# Designing a nanobody against L-rhamnose mutarotase

The target, a bacterial L-rhamnose mutarotase: MAESIRKAFVLKLKPDALEQYIHWHDNIWPELQQEIARQGIAEITLFQLDDMVFLHSRVTDAAAWTRLWNSDVHHRWGELMNPLMHYRDDGVVDSRELREIWHFTPAAAS

The starting nanobody, numbered sequentially along its chain: QVQLVESGGGLVQAGGSLRLSCAASESTLSSYGMGWFRQAPGPEREFVATILSSNDRTYYRNSVKGRFTISRDNAKNTVYLQMNNMKPEDTAVYYCAAITFIGGEPFGWRIYWGQGTQVTVSS

Modelled complex:
């Protein structure tokens, strides 16, 4: 039994980038899929509102995303994603980690 | 820090060709994902082409696929955009971009921009 940790982020896309963003995820590289699993990210769901993409994930430990971001395949993925992303004035991708403020799981049947 | 300088812009007639160059003064470009973007009159800078850092895989905006080719020459530390069969809608300021990763931020992607070079396609 592995305890589930949640990690969530928001990223901003350039105008009109959503269709291409979905296309690349529908055609995600097999090597990236393997690295996501290797680093302990068990589930990723992406939700969209306006220019924002909200990422919700289940991970095996708090450092799972940091390990993925530092991997060679994820660096290459970032180079592919770059044309679609909004960047802050300092040139860094416009993203933020979301703070978990509440979590509820109904009690298991006895 | 990466400083990028574009060159090769100018006036070309429809159907003609131009080759843009992007050079860096301080950094080895082979360690960066490189791209070309363009901005016509209007607020948005649109993607044109990208070349990945490790395997030189390339991706293009659909409207330029088959006409434009991005490449790099690591010995000259230069990235190129060969633009063939040009059309009036290709008229824009073209920008070179370099992409890398910085630790300590979510996702951590960092972009550096060149100054831009004007390309004008007359009919």
């Amino acid at each position: 039994m592995a305890e589930s940790i949640r990690k969530a982020f928001v990223l901003k896309l350039k105008p009109d980038a959503l269709e291409q963003y979905i296309h690349w995820h529908d055609n995600i590289w097999p090597e990236l899929q393997q690295e996501i699993a290797r680093q302990g990210i068990a589930e990723i769901t992406l939700f969209q509102l306006d220019d924002m993409v909200f990422l919700h994930s289940r991970v095996t430990d708090a450092a799972a995303w940091t390990r993925l971001w530092n991997s060679d395949v994820h660096h290459r993925w970032g180079e592919l994603m770059n044309p679609l992303m909004h960047y802050r004035d300092d040139g860094v991708v416009d993203s933020r980690e979301l703070r978990e403020i509440w979590h509820f799981t109904p009690a298991a049947a006895s | 820090q990466v400083q990028l300088v574009e060159s090769g812009g100018g006036l070309v007639q429809a159907g003609g060709s131009l080759r843009l160059s992007c050079a860096a003064s301080e950094s080895t470009l082979s360690s960066y994902g490189m791209g070309w973007f363009r901005q016509a009159p209007g607020p948005e800078r649109e993607f044109v082409a990208t070349i990945l850092s490790s395997n030189d895989r390339t991706y293009y905006r659909n409207s330029v696929k088959g006409r434009f080719t991005i490449s790099r020459d690591n010995a000259k530390n230069t990235v190129y955009l060969q633009m063939n069969n040009m059309k009036p809608e290709d008229t824009a300021v073209y920008y070179c971009a370099a992409i890398t990763f910085i630790g300590g931020e979510p996702f951590g992607w960092r972009i550096y921009w060149g100054q831009g070079t004007q390309v004008t396609v007359s009919s």

All structures and binding effects described here come from computation, and none has been measured.

## CDR2 and the CDR3 loop

What happens when the first round combines R57K and Y59D in CDR2 with I102P in CDR3? Predicted affinity is far lower than for the parent sequence, the best design so far, and the model finds no convincing complex. The binder's Y59 originally rests against target W24 and L80, I102 meets target V92, and R57 only grazes target W29. An aspartate may suit that hydrophobic patch poorly, and proline may distort CDR3, but the three effects cannot be separated.

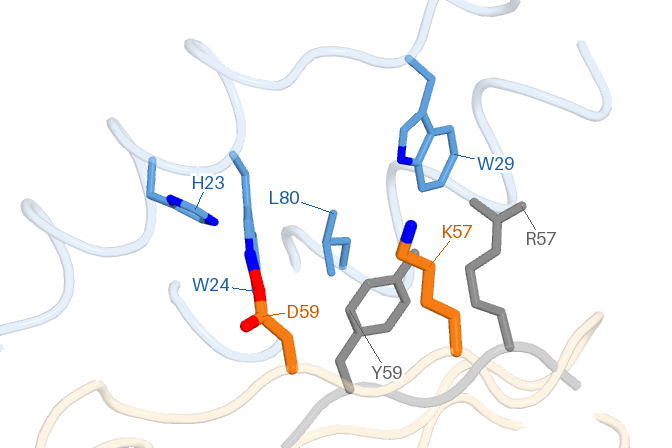
Binder mutations Y59D and R57K near target W24, W29 and L80, with old side chains gray, new ones orange and target residues blue. In every panel, a dashed line is a polar contact in that particular model; the text counts only contacts that most of the models share.

Can histidine stand in for a CDR3 proline, as in P106H? Computed binding goes down. The proline nestles against target F9, W69 and R96 and makes a backbone hydrogen bond to S95, whereas histidine reaches only target E97. The site probably favors a compact ring that also restrains the loop.

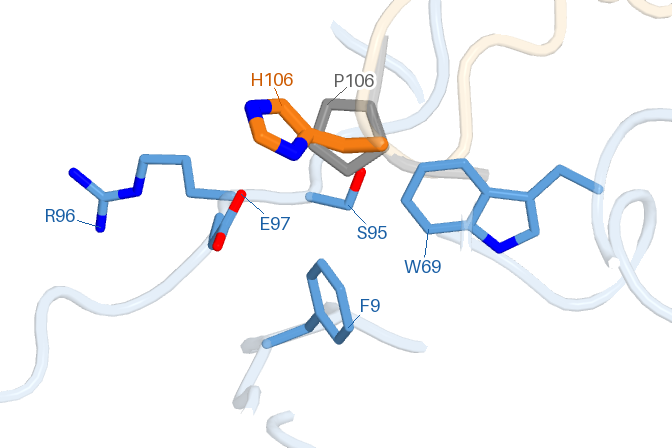
P106H with target F9, W69, S95, R96 and E97.

How does F101R fare in the same loop? It is predicted to impair binding. Phenylalanine lies against target W69, N70 and H75. Arginine keeps W69 and H75 and hydrogen-bonds to the W69 backbone, but loses N70, while the binder's P106 loses its hold on target W69 and S95. A flexible, charged chain seems a poor substitute for a flat ring here.

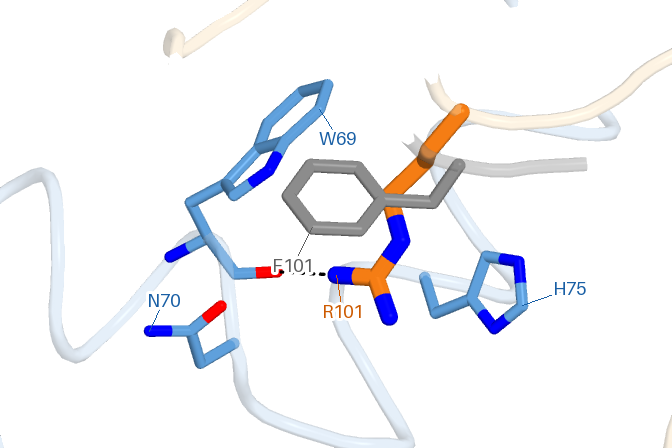
F101R beside target W69, N70 and H75.

What about Y59E in CDR2 together with R110I and I111Y in CDR3? The design is far less likely to bind, by the model, which cannot place it reliably. In the parent sequence, R110 hydrogen-bonds to the backbone of target D90, and I111 sits against target Y87 while pairing backbones with G91. Disturbing both could be costly, as could another acid facing target W24 and L80, though no single cause is isolated.

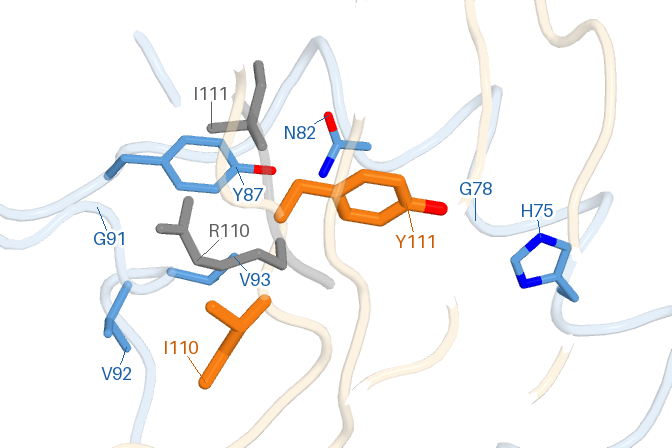
I111Y and R110I, shown with target Y87, G91, V92 and V93.

## CDR2 beside the target's helices

Does the shape change in L52I matter? The mutant ranks lower, so the starting sequence remains the parent. Leucine touches target W29 and E79, while isoleucine trades W29 for R76 and L80. Branching next to the backbone may be awkward in this spot, although the contacts alone do not settle it.

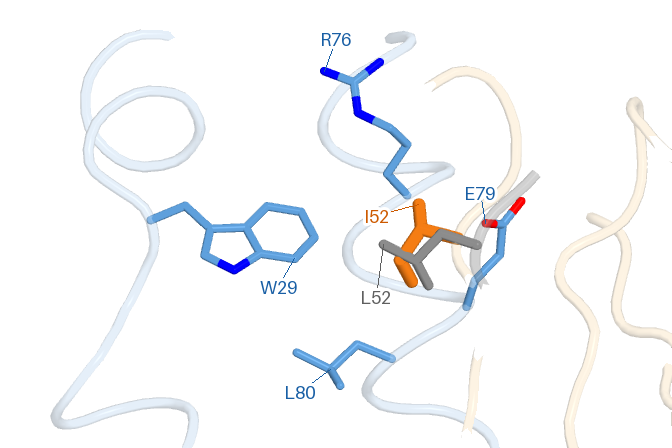
L52I among target W29, R76, E79 and L80.

What does R57F do a little further along CDR2? Predicted affinity is higher, and this design becomes the parent sequence. Where arginine only brushes target W29, phenylalanine settles against W24 and L80. Covering those hydrophobic side chains with a nonpolar ring is the likely benefit.

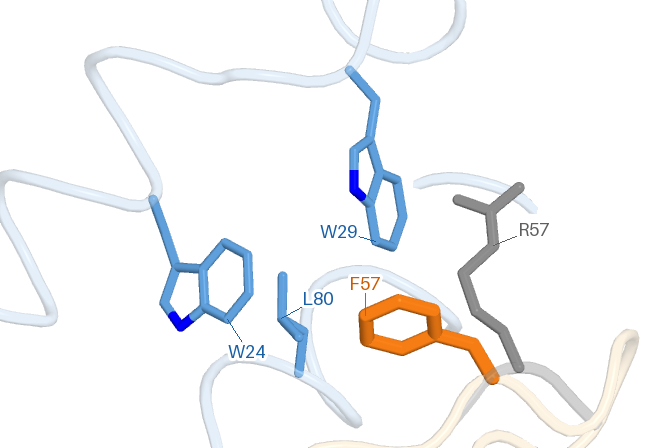
R57F with target W24, W29 and L80.

## Aromatic side chains and their neighbors

How do S54D in CDR2 and W109Y and R110T in CDR3 work together? Computed binding falls sharply. D54 gains a salt bridge with target R76, but T110 loses the hydrogen bond to target D90. Y109 keeps the backbone pairing with target V93 and hydrogen-bonds to the H74 backbone, yet gives up the tryptophan's packing against M81, M85, Y87 and V93. That lost burial is a plausible cause, though the round does not isolate it.

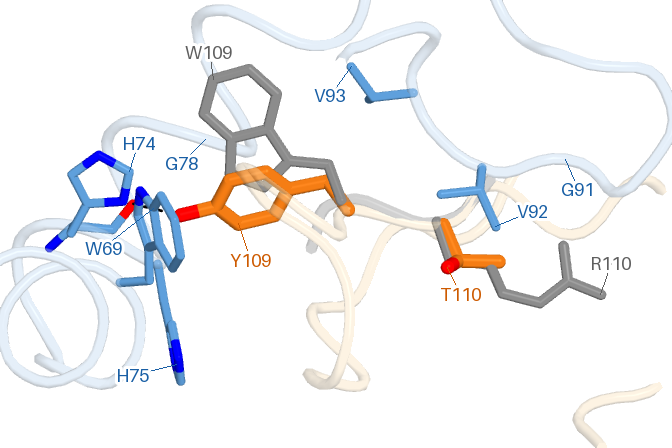
W109Y and R110T near target H74, G78, G91, V92 and V93.

Does adding a hydroxyl through F101Y make a difference? Predicted affinity is about the same, and the mutation is not kept. In this parent's model, phenylalanine contacts only target H75. Tyrosine also reaches W69 and N70 and hydrogen-bonds to N70, a bond that may merely replace one with water.

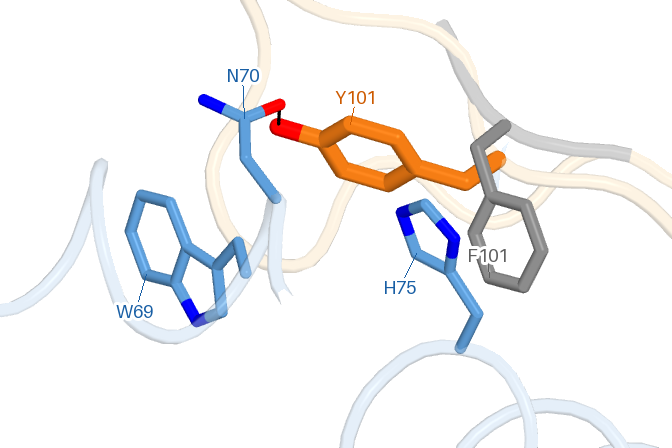
F101Y beside target W69, N70 and H75.

What if L52G removes a CDR2 side chain altogether? The design ranks about level with the parent sequence, which stays in place. Glycine gives up target W29 and hardly reaches E79, and the binder's G33 loses its hydrogen bond to E79. Meanwhile, framework residues F37 and E44 pick up target K14 and H86, so losses and gains may cancel.

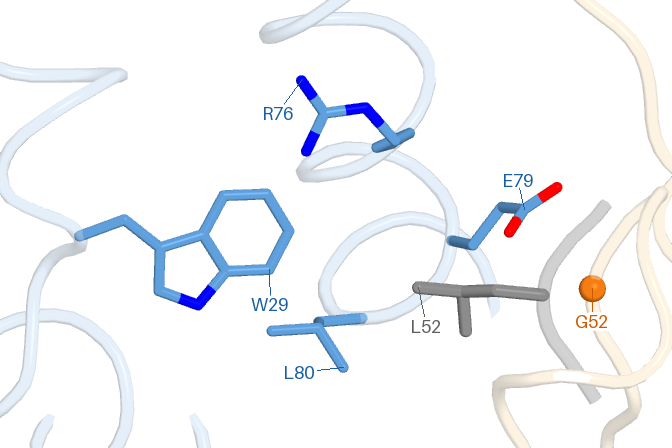
L52G with target W29, R76, E79 and L80.

## CDR1 and the base of CDR3

Is anything changed by Y32F in CDR1? The mutant is less likely to bind, by the model. Either ring only skims target E79, and the one contact lost is distant, between binder I102 and target V92. The contacts offer no clear explanation.

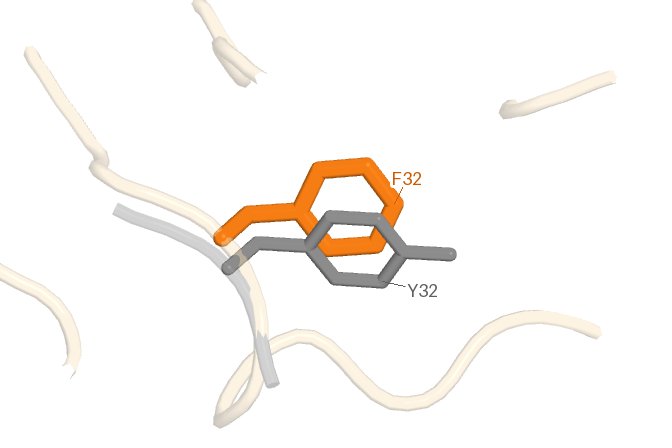
Y32F, with no target residue close enough to be drawn.

And what of I111V, which trims one carbon from CDR3? It is predicted to impair binding. Valine keeps the contacts with target Y87 and G91, including the backbone hydrogen bond. Elsewhere a few contacts appear, but binder I102 and E105 leave target V92, and G33 loses its bond to target E79. The longer isoleucine may seat the loop more snugly.

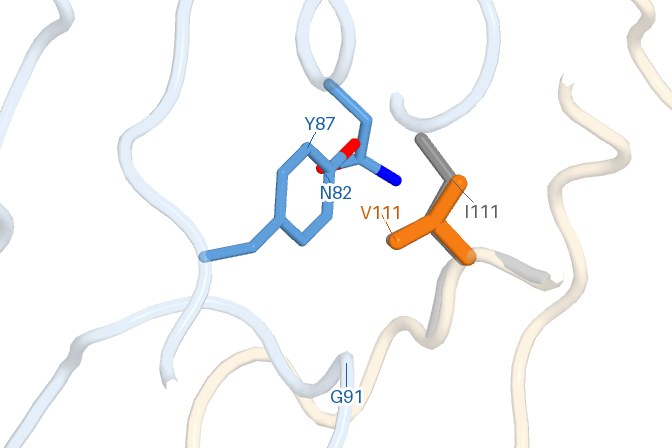
I111V next to target N82, Y87 and G91.

What comes of G33N in CDR1 alongside T50S and Y59L in CDR2? Computed binding goes up, and all three enter the parent sequence. Glycine at 33 offers only a backbone bond to target E79, while asparagine lies against E79 and hydrogen-bonds to both its backbone and target N82. L59 drops the tyrosine's bond to target Q20 and covers W24 and L80. Position 50 stays marginal. Better polar and hydrophobic matching could both contribute, so the credit belongs to the set.

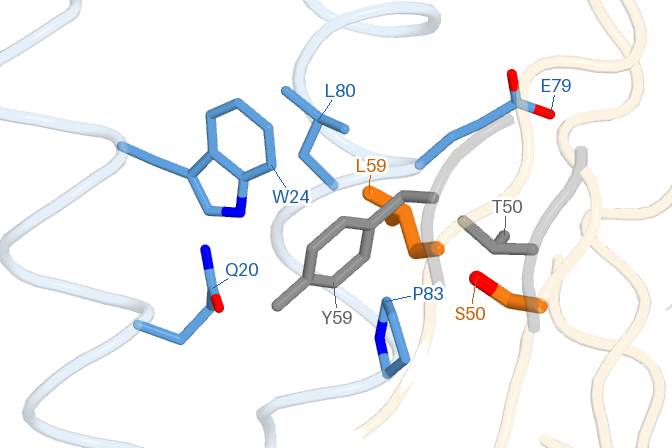
Y59L and T50S with target Q20, W24, E79, L80 and P83.

## Positions 101 and 52

Does F101Y behave differently in this background? Predicted affinity is essentially unchanged, so phenylalanine stays. Both rings contact target W69, N70 and H75, and tyrosine again adds a hydrogen bond to N70. The ring appears to matter more than the hydroxyl.

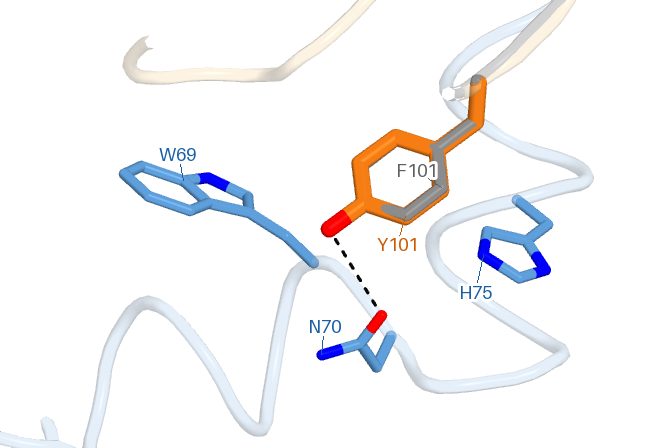
F101Y in the updated binder, with target W69, N70 and H75.

And how does L52G fare here? It is predicted to improve binding and is carried forward. The leucine in this parent has already lost target W29 and touches only E79. With glycine, the binder's F57 reaches W29 and P106 gains packing against target S95, although S54 loses its hydrogen bonds to E79. Removing a side chain with little left to do may let F57 settle in, which would explain why the mutation was neutral while leucine still held W29.

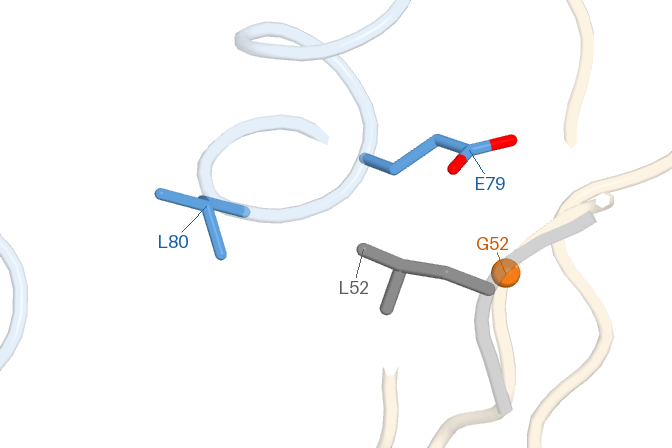
L52G in the updated binder, near target E79 and L80.

## The CDR3 tip and the surrounding surface

Can position 106 take a larger hydrophobic ring, as in P106F? Predicted affinity is far lower. Proline contacts target F9, W69, S95, R96 and E97, with a backbone bond to S95, whereas phenylalanine merely skims S95 and E97. As with histidine, the bigger ring seems unable to occupy the proline's niche.

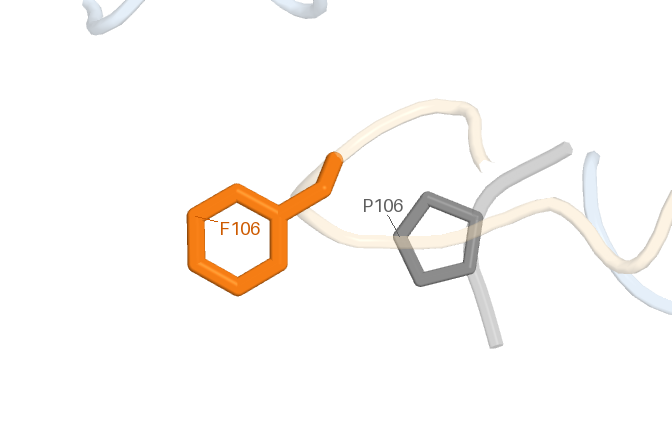
P106F with the old binder laid onto the new pose, and no target residue close enough to be drawn.

What does S50V do at the start of CDR2? The design ranks lower. Valine makes firmer contact with target P83 than serine does, but binder F57 loses target W29, P106 its packing on S95, and F107 its contact with W65. The branched side chain may nudge the binder out of position.

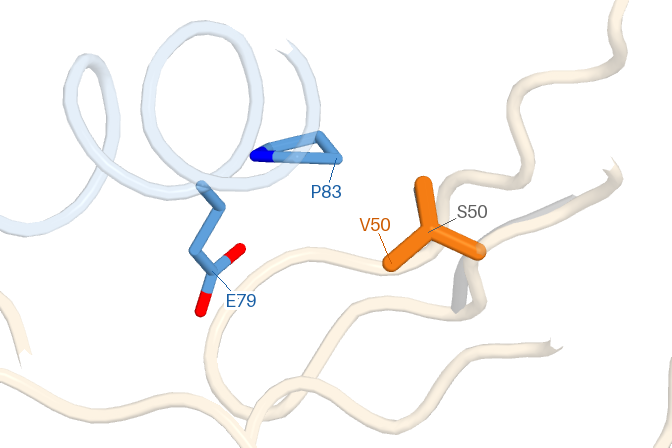
S50V beside target E79 and P83.

Can an aliphatic side chain serve in CDR3, with W109I? The mutant is far less likely to bind, by the model, and no trustworthy pose emerges. Tryptophan spans target G78, M81, N82, M85, Y87 and V93 while pairing backbones with V93. Isoleucine is hydrophobic too, but presumably too small and the wrong shape to fill that space.

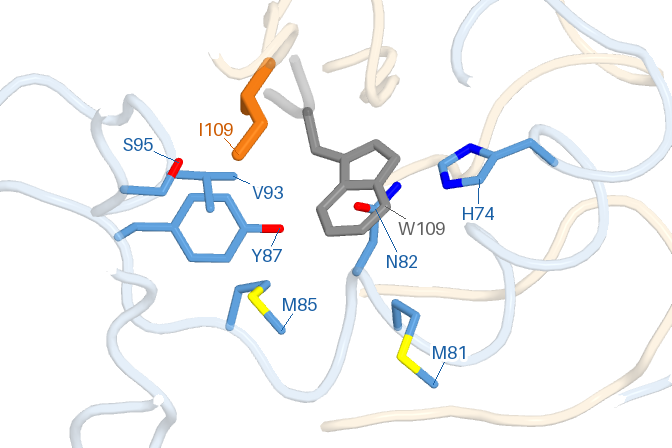
W109I among target M81, N82, M85, Y87 and V93.

What follows from N33P, L59Y and F101W, one in each CDR? Computed binding drops steeply, and the parent sequence stands. P33 cannot make the asparagine's hydrogen bonds to target E79 and N82. Y59 leaves target W24 and L80 for Q20 and L84, and the binder's D56 ends up near the like-charged target E79. W101 keeps the phenylalanine's partners, which points suspicion toward the other two mutations without proving it.

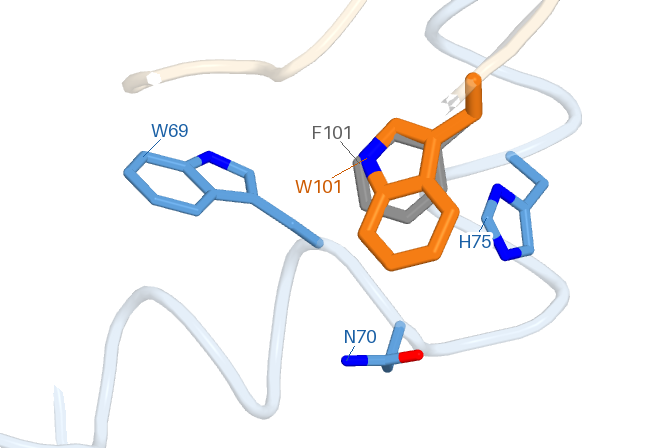
F101W with target W69, N70 and H75.

## What this target wants

The best design overall carries G33N, T50S, L52G, R57F and Y59L. It ranks far higher than the start, and its predicted interface is confident.

Its sequence: QVQLVESGGGLVQAGGSLRLSCAASESTLSSYNMGWFRQAPGPEREFVASIGSSNDFTLYRNSVKGRFTISRDNAKNTVYLQMNNMKPEDTAVYYCAAITFIGGEPFGWRIYWGQGTQVTVSS

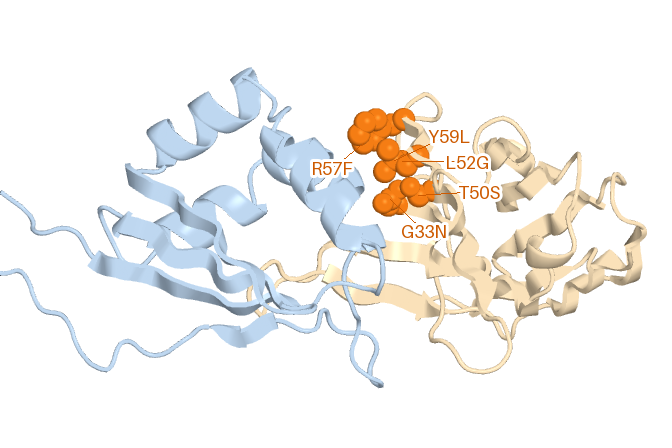
The whole final complex, with the target pale blue, the binder pale orange and the side chains that differ from the start as orange spheres.

The predictions favor leaving the CDR3 anchors intact. The binder needs a large tryptophan at 109 against target M81, M85, Y87 and V93, and a compact proline at 106 beside target F9, W69 and S95. Isoleucine is preferred to valine at 111, and either phenylalanine or tyrosine suits 101. Binder F107 and R110 also contribute contacts, though neither is tested alone.

In CDR2, the model favors hydrophobic cover for target W24, W29 and L80, supplied by F57 and L59. The best design keeps positions 50 and 52 small and places an asparagine at 33 to hydrogen-bond with target E79 and N82. The support for N33 and L59 comes only from combined mutations, and G52 helps only once the other changes are in place.

The predictions argue against bulky rings at binder position 106, a smaller side chain at 109, arginine at 101, valine at 50, isoleucine at 52 and phenylalanine at 32. Acids at 59 also look risky, though they appear only alongside other mutations. Against this target, an added hydrogen bond or salt bridge is not enough to raise predicted affinity unless the surrounding shapes fit too.